Engineer: The target is a VRR-NUC domain-containing protein: MAAPWFMQEARKRTAGKRRSGSGKRADGMAERPVQRGAIRLLAMHGVEAVHVPNGTHLAGDKLARIKQMAALRKDGLRPGFPDLILFNRKVQLQVGFLEVKREIGNDLSEDQEDWRDDLIAWGFPWAMIRLPEEAVAAIREWGWIR

The starting antibody Fv, numbered sequentially along its heavy (H:) and light (L:) chains, is: VH: EVQLVQSGAEVKKPGASVKVSCKASGYDFTKNIMYWVRQAPGQGLEWIGEISPELGIANFNEKFKSRATLTVDTSTSTAYLELSSLRSEDTAVYYCARGRRHHYWGQGTLVTVSS VL: DIQMTQSPSSLSASVGDRVTITCKASQNIFGEIAWFQQKPGKAPKGLIRSASTLLSGVPSRFSGSGSGTDFTLTISSLQPEDFATYYCQQRGKLPRTFGQGTKVEIK

Analyst: All structures and binding effects here are computed, not measured, and may be mistaken.

Engineer: H:E50 and H:S52 only graze the target's A121. Imagine a version differing only by H:E50I+H:S52Y. How would its predicted affinity compare?

Analyst: Predicted affinity is lower, so the starting sequence remains the working design. No reliable pose emerges to explain why, though tyrosine may be too bulky here.

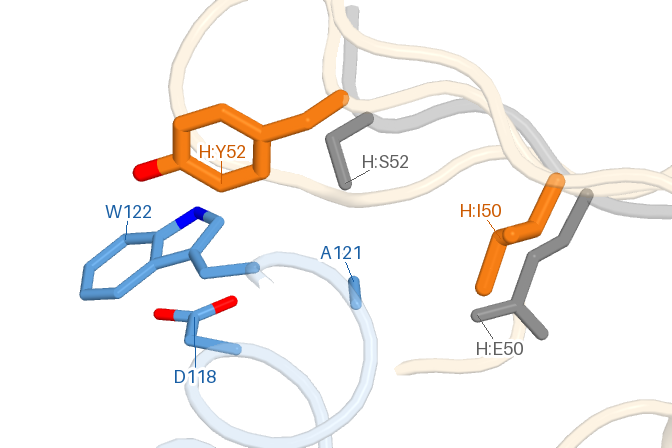
H:E50I+H:S52Y near target D118, A121 and W122, with old side chains gray, new ones orange and target residues blue. Only one of the repeated predictions is pictured each time, with dashes for its possible hydrogen bonds; the text goes by what most predictions agree on, which may be fewer bonds.

Engineer: H:I57 rests on target W122 and L:L94 on I120, while L:R91 forms a salt bridge with D117 near the like-charged R116. Where does H:I57F+L:R91Y+L:L94K stand?

Analyst: Far behind the working design in predicted binding, with no dependable pose. Removing a salt bridge and putting a charge against hydrophobic I120 could both hurt.

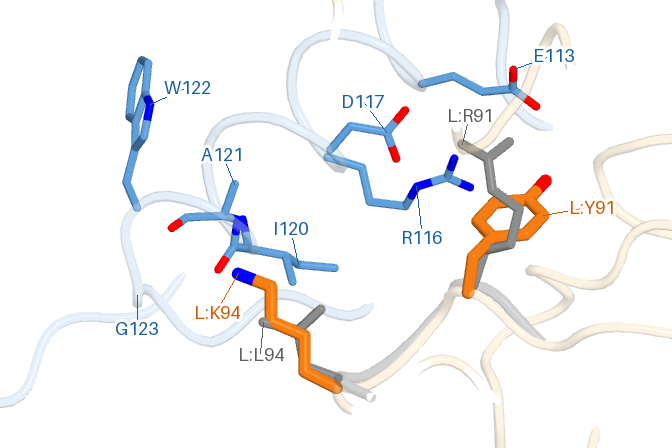
L:R91Y+L:L94K laid onto the earlier pose, near target R116, D117 and I120.

Engineer: H:N59 hydrogen-bonds to the backbone of target A121. Does H:N59D lose or gain affinity?

Analyst: It is predicted to lose a great deal, and its placement is uncertain. Asparagine can donate a hydrogen bond to a backbone carbonyl and aspartate cannot, which probably matters here.

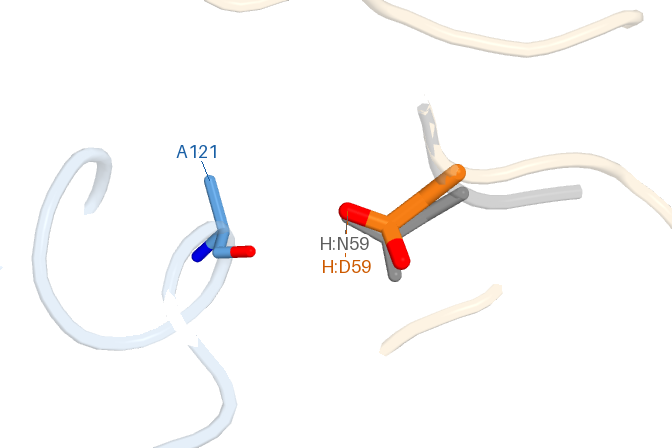
H:N59D beside target A121.

Engineer: L:E32 lies against target L108, R116 and W126, pairing with R116 but sitting near the acidic E113. Does L:E32Q strengthen the hold?

Analyst: Yes, predicted binding strengthens, and the mutation is kept. Glutamine retains that packing and hydrogen-bonds to R116. Relief from repulsion by E113 likely outweighs the lost salt bridge.

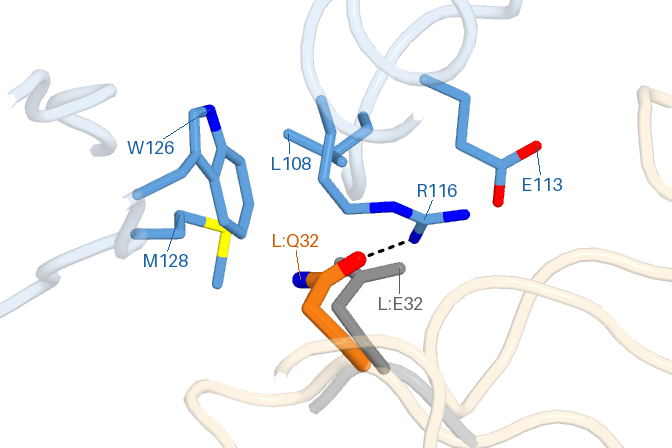
L:E32Q among target L108, E113, R116 and W126.

Engineer: L:F30 covers target A127, M128 and A138, and L:G92 brushes I120 and W126. How would binding shift with L:F30L+L:G92N?

Analyst: It is expected to weaken. Leucine keeps A127 and M128 but misses A138, and asparagine still only brushes its neighbors. The pair seems to give up hydrophobic coverage for little return.

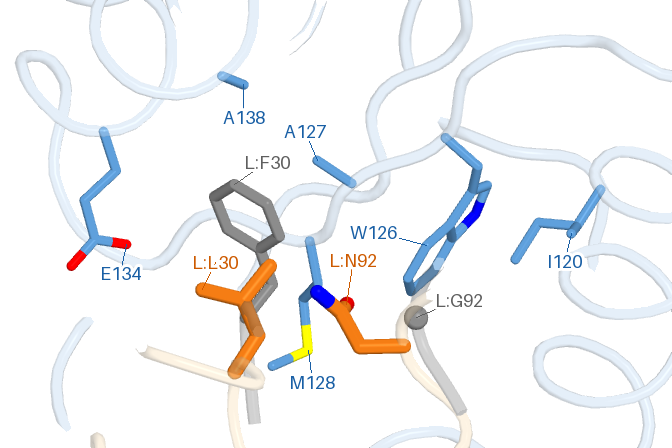
L:F30L+L:G92N near target W126, A127, M128 and A138.

Engineer: H:E54 has no stable contact, and L:G92 scarcely reaches target I120 and W126. How would a version with H:E54R+L:G92I compare?

Analyst: Its predicted affinity is higher, and both mutations join the working design. H:R54 forms a salt bridge with target D118 despite nearby R78, and L:I92 packs against W126. Either the charge match or the added nonpolar contact could be responsible.

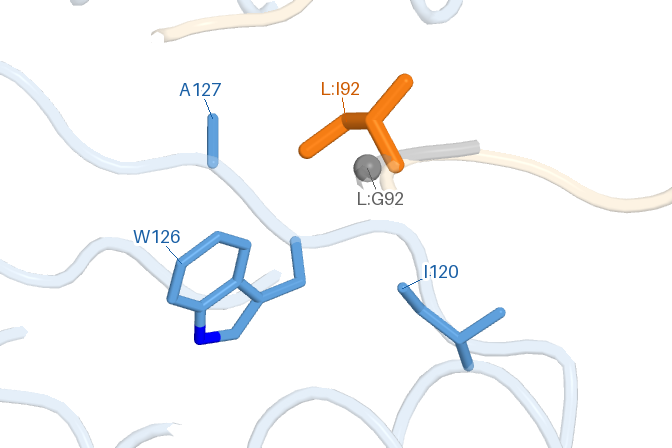
L:G92I beside target I120, W126 and A127.

Engineer: H:N59 bonds to the backbone of target A121, H:R101 pairs with E110 and D114, and L:N28 touches E141. Where does H:N59T+H:R101L+L:N28D stand?

Analyst: Far behind in the predictions, without a settled pose. Leucine cannot form salt bridges, aspartate may repel E141, and threonine may fall short of A121, but their effects cannot be separated.

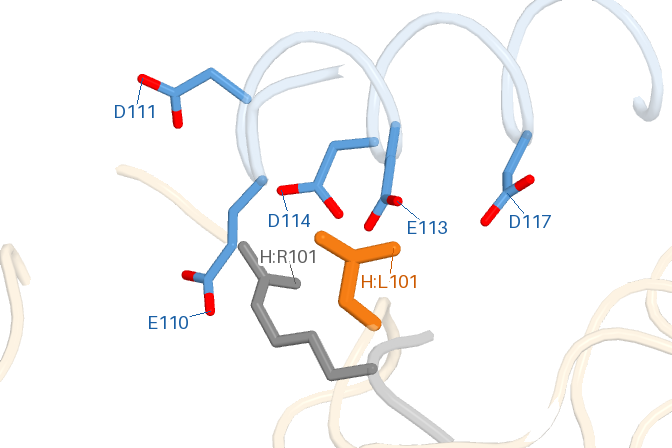
H:R101L near target E110, D111 and D114.

Engineer: H:R101 bridges to target E110 and D114, L:I92 meets W126, and L:L94 meets I120. Does H:R101K+L:I92L+L:L94Y gain or lose affinity?

Analyst: It loses heavily in the modelling and has no trustworthy pose. Charge is preserved, so side-chain shape or size probably matters at one or more of these sites.

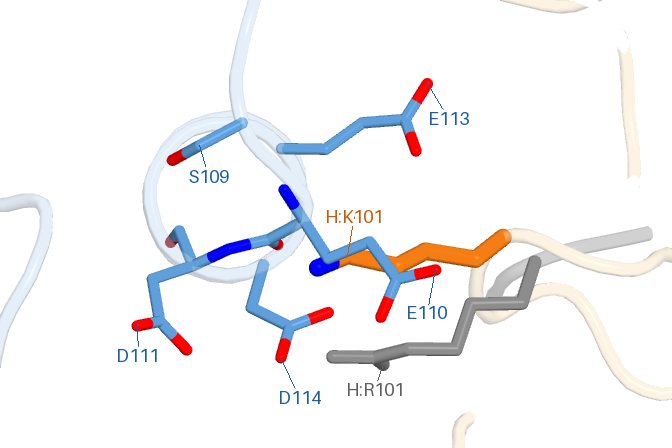
H:R101K laid onto the earlier pose, near target E110 and D114.

Engineer: L:F30 now spans target A127, A137, A138 and E141, while L:A51 has no lasting contact. Does L:F30M+L:A51Y tighten binding?

Analyst: No, predicted binding gets weaker. Tyrosine packs and hydrogen-bonds with target D107, but methionine reaches only A127 and M128, and H:R54 loses its bridge to D118. Those losses apparently outweigh the new bond.

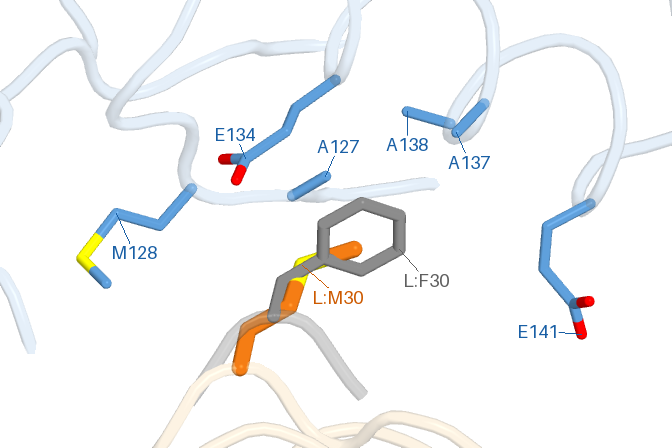
L:F30M near target A127, M128, A137 and A138.

Engineer: With L:F30 on that same patch and L:I92 on target W126, how would binding shift with L:F30W+L:I92W?

Analyst: It is predicted to weaken sharply, leaving no convincing pose. Two tryptophans may be more than these neighboring sites can accommodate.

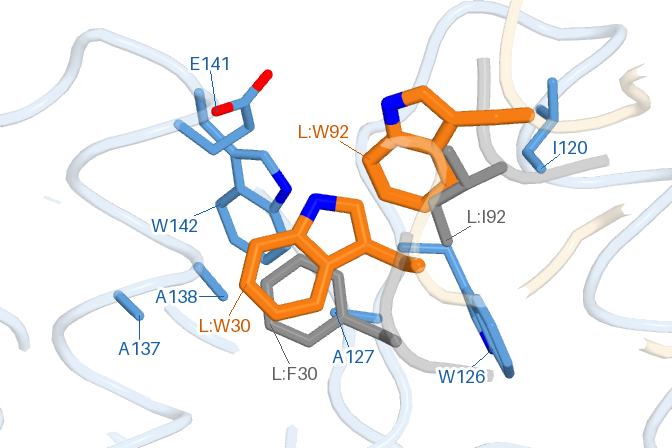
L:F30W+L:I92W near target W126, A127, A138 and E141.

Engineer: H:L55 leans on target D118 and W122, and L:F30 covers the patch around A127. How would H:L55T+L:F30L compare?

Analyst: Modelled affinity is lower. Threonine only skims W122, leucine keeps just A127, and H:R54 loses its bridge to D118. Both smaller side chains likely leave useful surface uncovered.

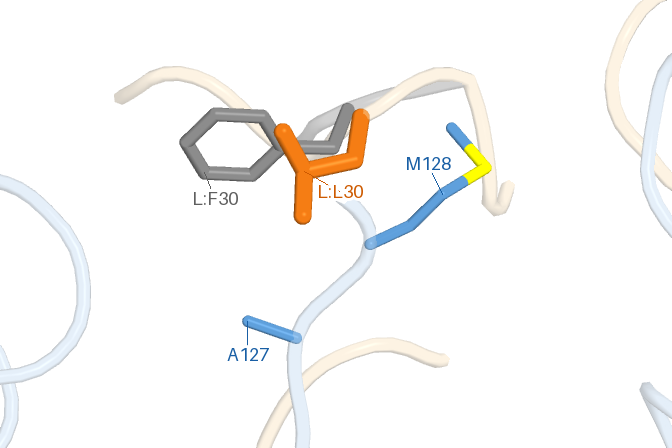
L:F30L near target A127 and M128, with the old binder laid onto the new pose.

Engineer: H:L55 contacts target D118 and W122. L:Q32 bonds to R116 and rests on W126, while L:S50 bonds to E113 and touches D107. Where does H:L55N+L:Q32F+L:S50H stand?

Analyst: Far behind in computed binding, with its placement unresolved. Phenylalanine cannot replace glutamine's hydrogen bond, histidine may crowd the serine's site, and asparagine offers less nonpolar surface.

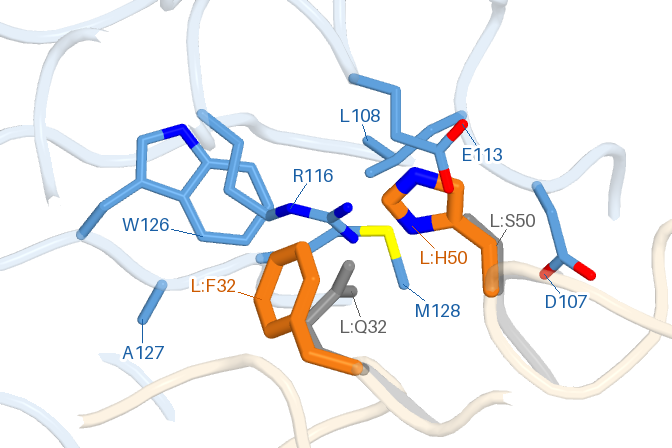
L:Q32F+L:S50H laid onto the earlier pose, near target D107, E113, R116 and W126.

Engineer: H:R100 forms salt bridges with target D114 and D118 but lies near R78. H:G99 and H:H102 make no consistent contact. Does H:G99S+H:R100N+H:H102D lose or gain affinity?

Analyst: It gains predicted affinity, and all three carry forward. H:S99 hydrogen-bonds to target D117, and H:N100 to R116, D117 and the E113 backbone. H:D102 still has no steady partner. Elsewhere, H:N32 gains a bond to D114 and L:R91 loses its bridge to D117. The hydrogen-bond network plausibly more than repays the lost salt bridges, though no single mutation can take the credit.

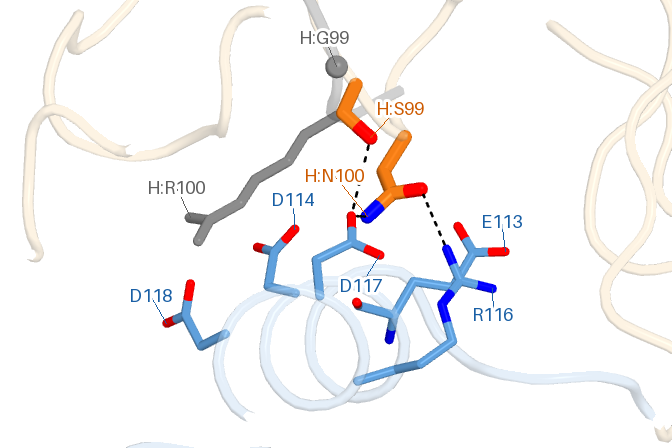
H:G99S+H:R100N among target E113, D114, R116 and D117.

Engineer: H:I33 sits against target D117. Does H:I33V strengthen the hold?

Analyst: No, binding is predicted to weaken. Valine loses that packing and only grazes D118, suggesting that isoleucine's extra carbon supplies the reach to this helix.

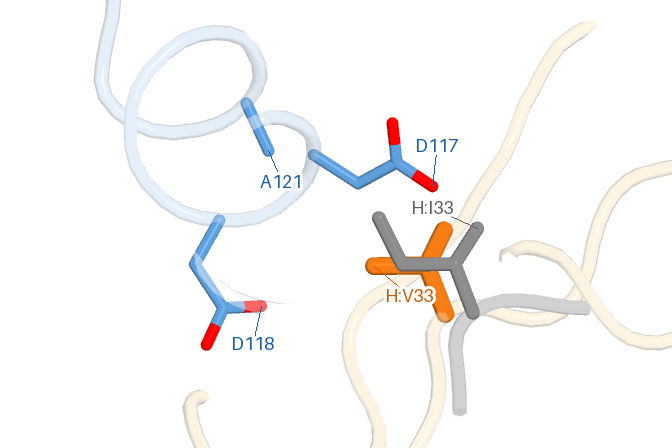
H:I33V near target D117, D118 and A121.

Engineer: H:M34 and H:G56 lack stable contacts, and L:K93 bonds to the backbone of target E141. How would binding shift with H:M34L+H:G56L+L:K93R?

Analyst: Little shift is predicted, so the working design stays. Arginine makes the same backbone bond and neither leucine engages the target, which probably explains the tie.

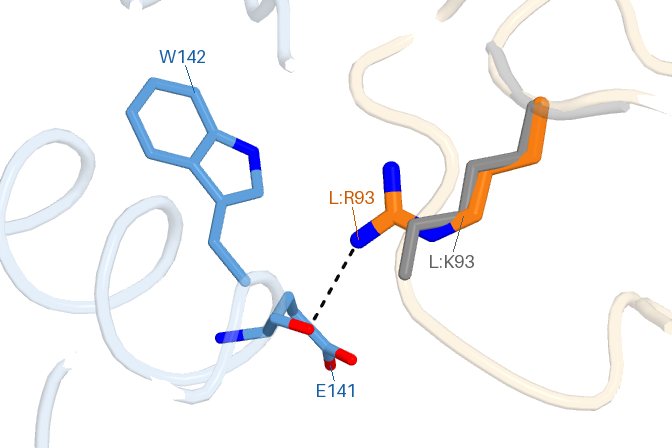
L:K93R beside target E141 and W142.

Engineer: H:I33 meets target D117, L:F30 covers A127, A137, A138 and E141, and L:I92 meets W126. How would H:I33M+L:F30Y+L:I92N compare?

Analyst: Predicted affinity is far lower. Methionine keeps D117, but tyrosine trades the alanines for M128 and a hydrogen bond to E141, and asparagine hardly reaches W126. H:N32 and H:S99 also lose their hydrogen bonds. Reduced hydrophobic packing is a likely contributor.

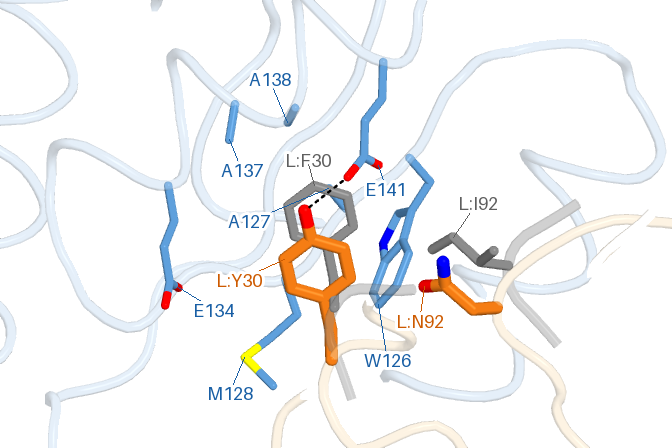
L:F30Y+L:I92N near target W126, A127, M128 and E141.

Engineer: H:K31 skims target D111 and D114, L:F30 covers the alanine patch, and L:S52 brushes D107. Where does H:K31R+L:F30Y+L:S52D stand?

Analyst: Far behind in predicted binding. Arginine gains salt bridges to D111 and D114, and tyrosine bonds to E141 but leaves A137 and A138. L:D52 puts a negative charge beside D107, which loses its bond to L:T53. That repulsion and the poorer packing may overwhelm the gains.

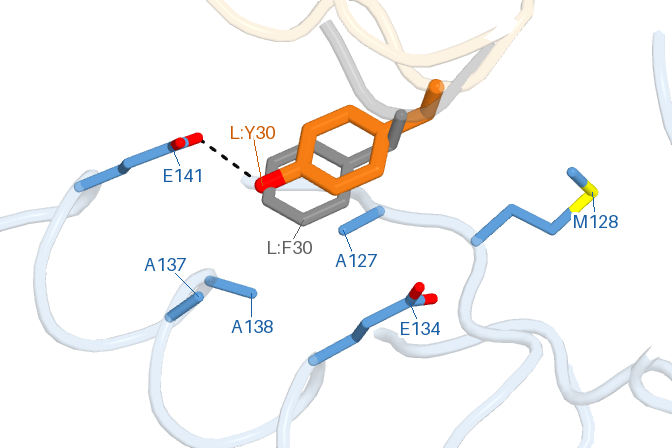
L:F30Y near target A127, M128 and E141.

Engineer: Which design comes out best overall?

Analyst: The one carrying H:E54R+H:G99S+H:R100N+H:H102D+L:E32Q+L:G92I. It is predicted to bind far better than the start, with a confidently modelled interface.

Its sequence is: VH: EVQLVQSGAEVKKPGASVKVSCKASGYDFTKNIMYWVRQAPGQGLEWIGEISPRLGIANFNEKFKSRATLTVDTSTSTAYLELSSLRSEDTAVYYCARSNRDHYWGQGTLVTVSS VL: DIQMTQSPSSLSASVGDRVTITCKASQNIFGQIAWFQQKPGKAPKGLIRSASTLLSGVPSRFSGSGSGTDFTLTISSLQPEDFATYYCQQRIKLPRTFGQGTKVEIK

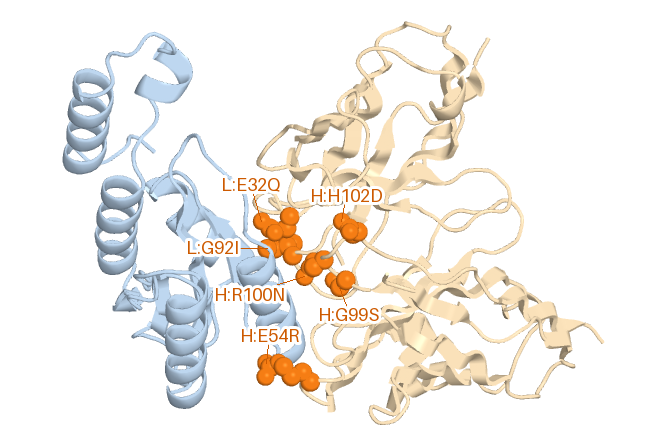
The final complex, with the target pale blue, the binder pale orange and side chains that differ from the start as orange spheres.

Engineer: What does this target want from a binder?

Analyst: Along the target's acidic helix, the predictions favor hydrogen-bonding side chains mixed with well-placed positive charges. Neutral H:N32, H:S99, H:N100 and L:Q32 bond to the stretch from E113 to D117. The arginines H:R101, L:R49, L:R96 and H:R54 pair with E110, E113, D117 and D118, respectively. H:N59 supplies an amide for the A121 backbone.

They also favor nonpolar side chains of fitting size: L:F30 over target A127, A137 and A138, L:I92 on W126, L:L94 on I120, H:L55 and H:I57 on W122, and H:I33 against D117. Every variant replacing L:F30 fares worse, though each carries other mutations too.

The clearest predicted penalties come from turning H:N59 into an acid or shortening H:I33. Less directly, the combined mutations argue against acids beside target D107 or E141, oversized rings in the light-chain loops, and smaller or polar residues on the hydrophobic patches.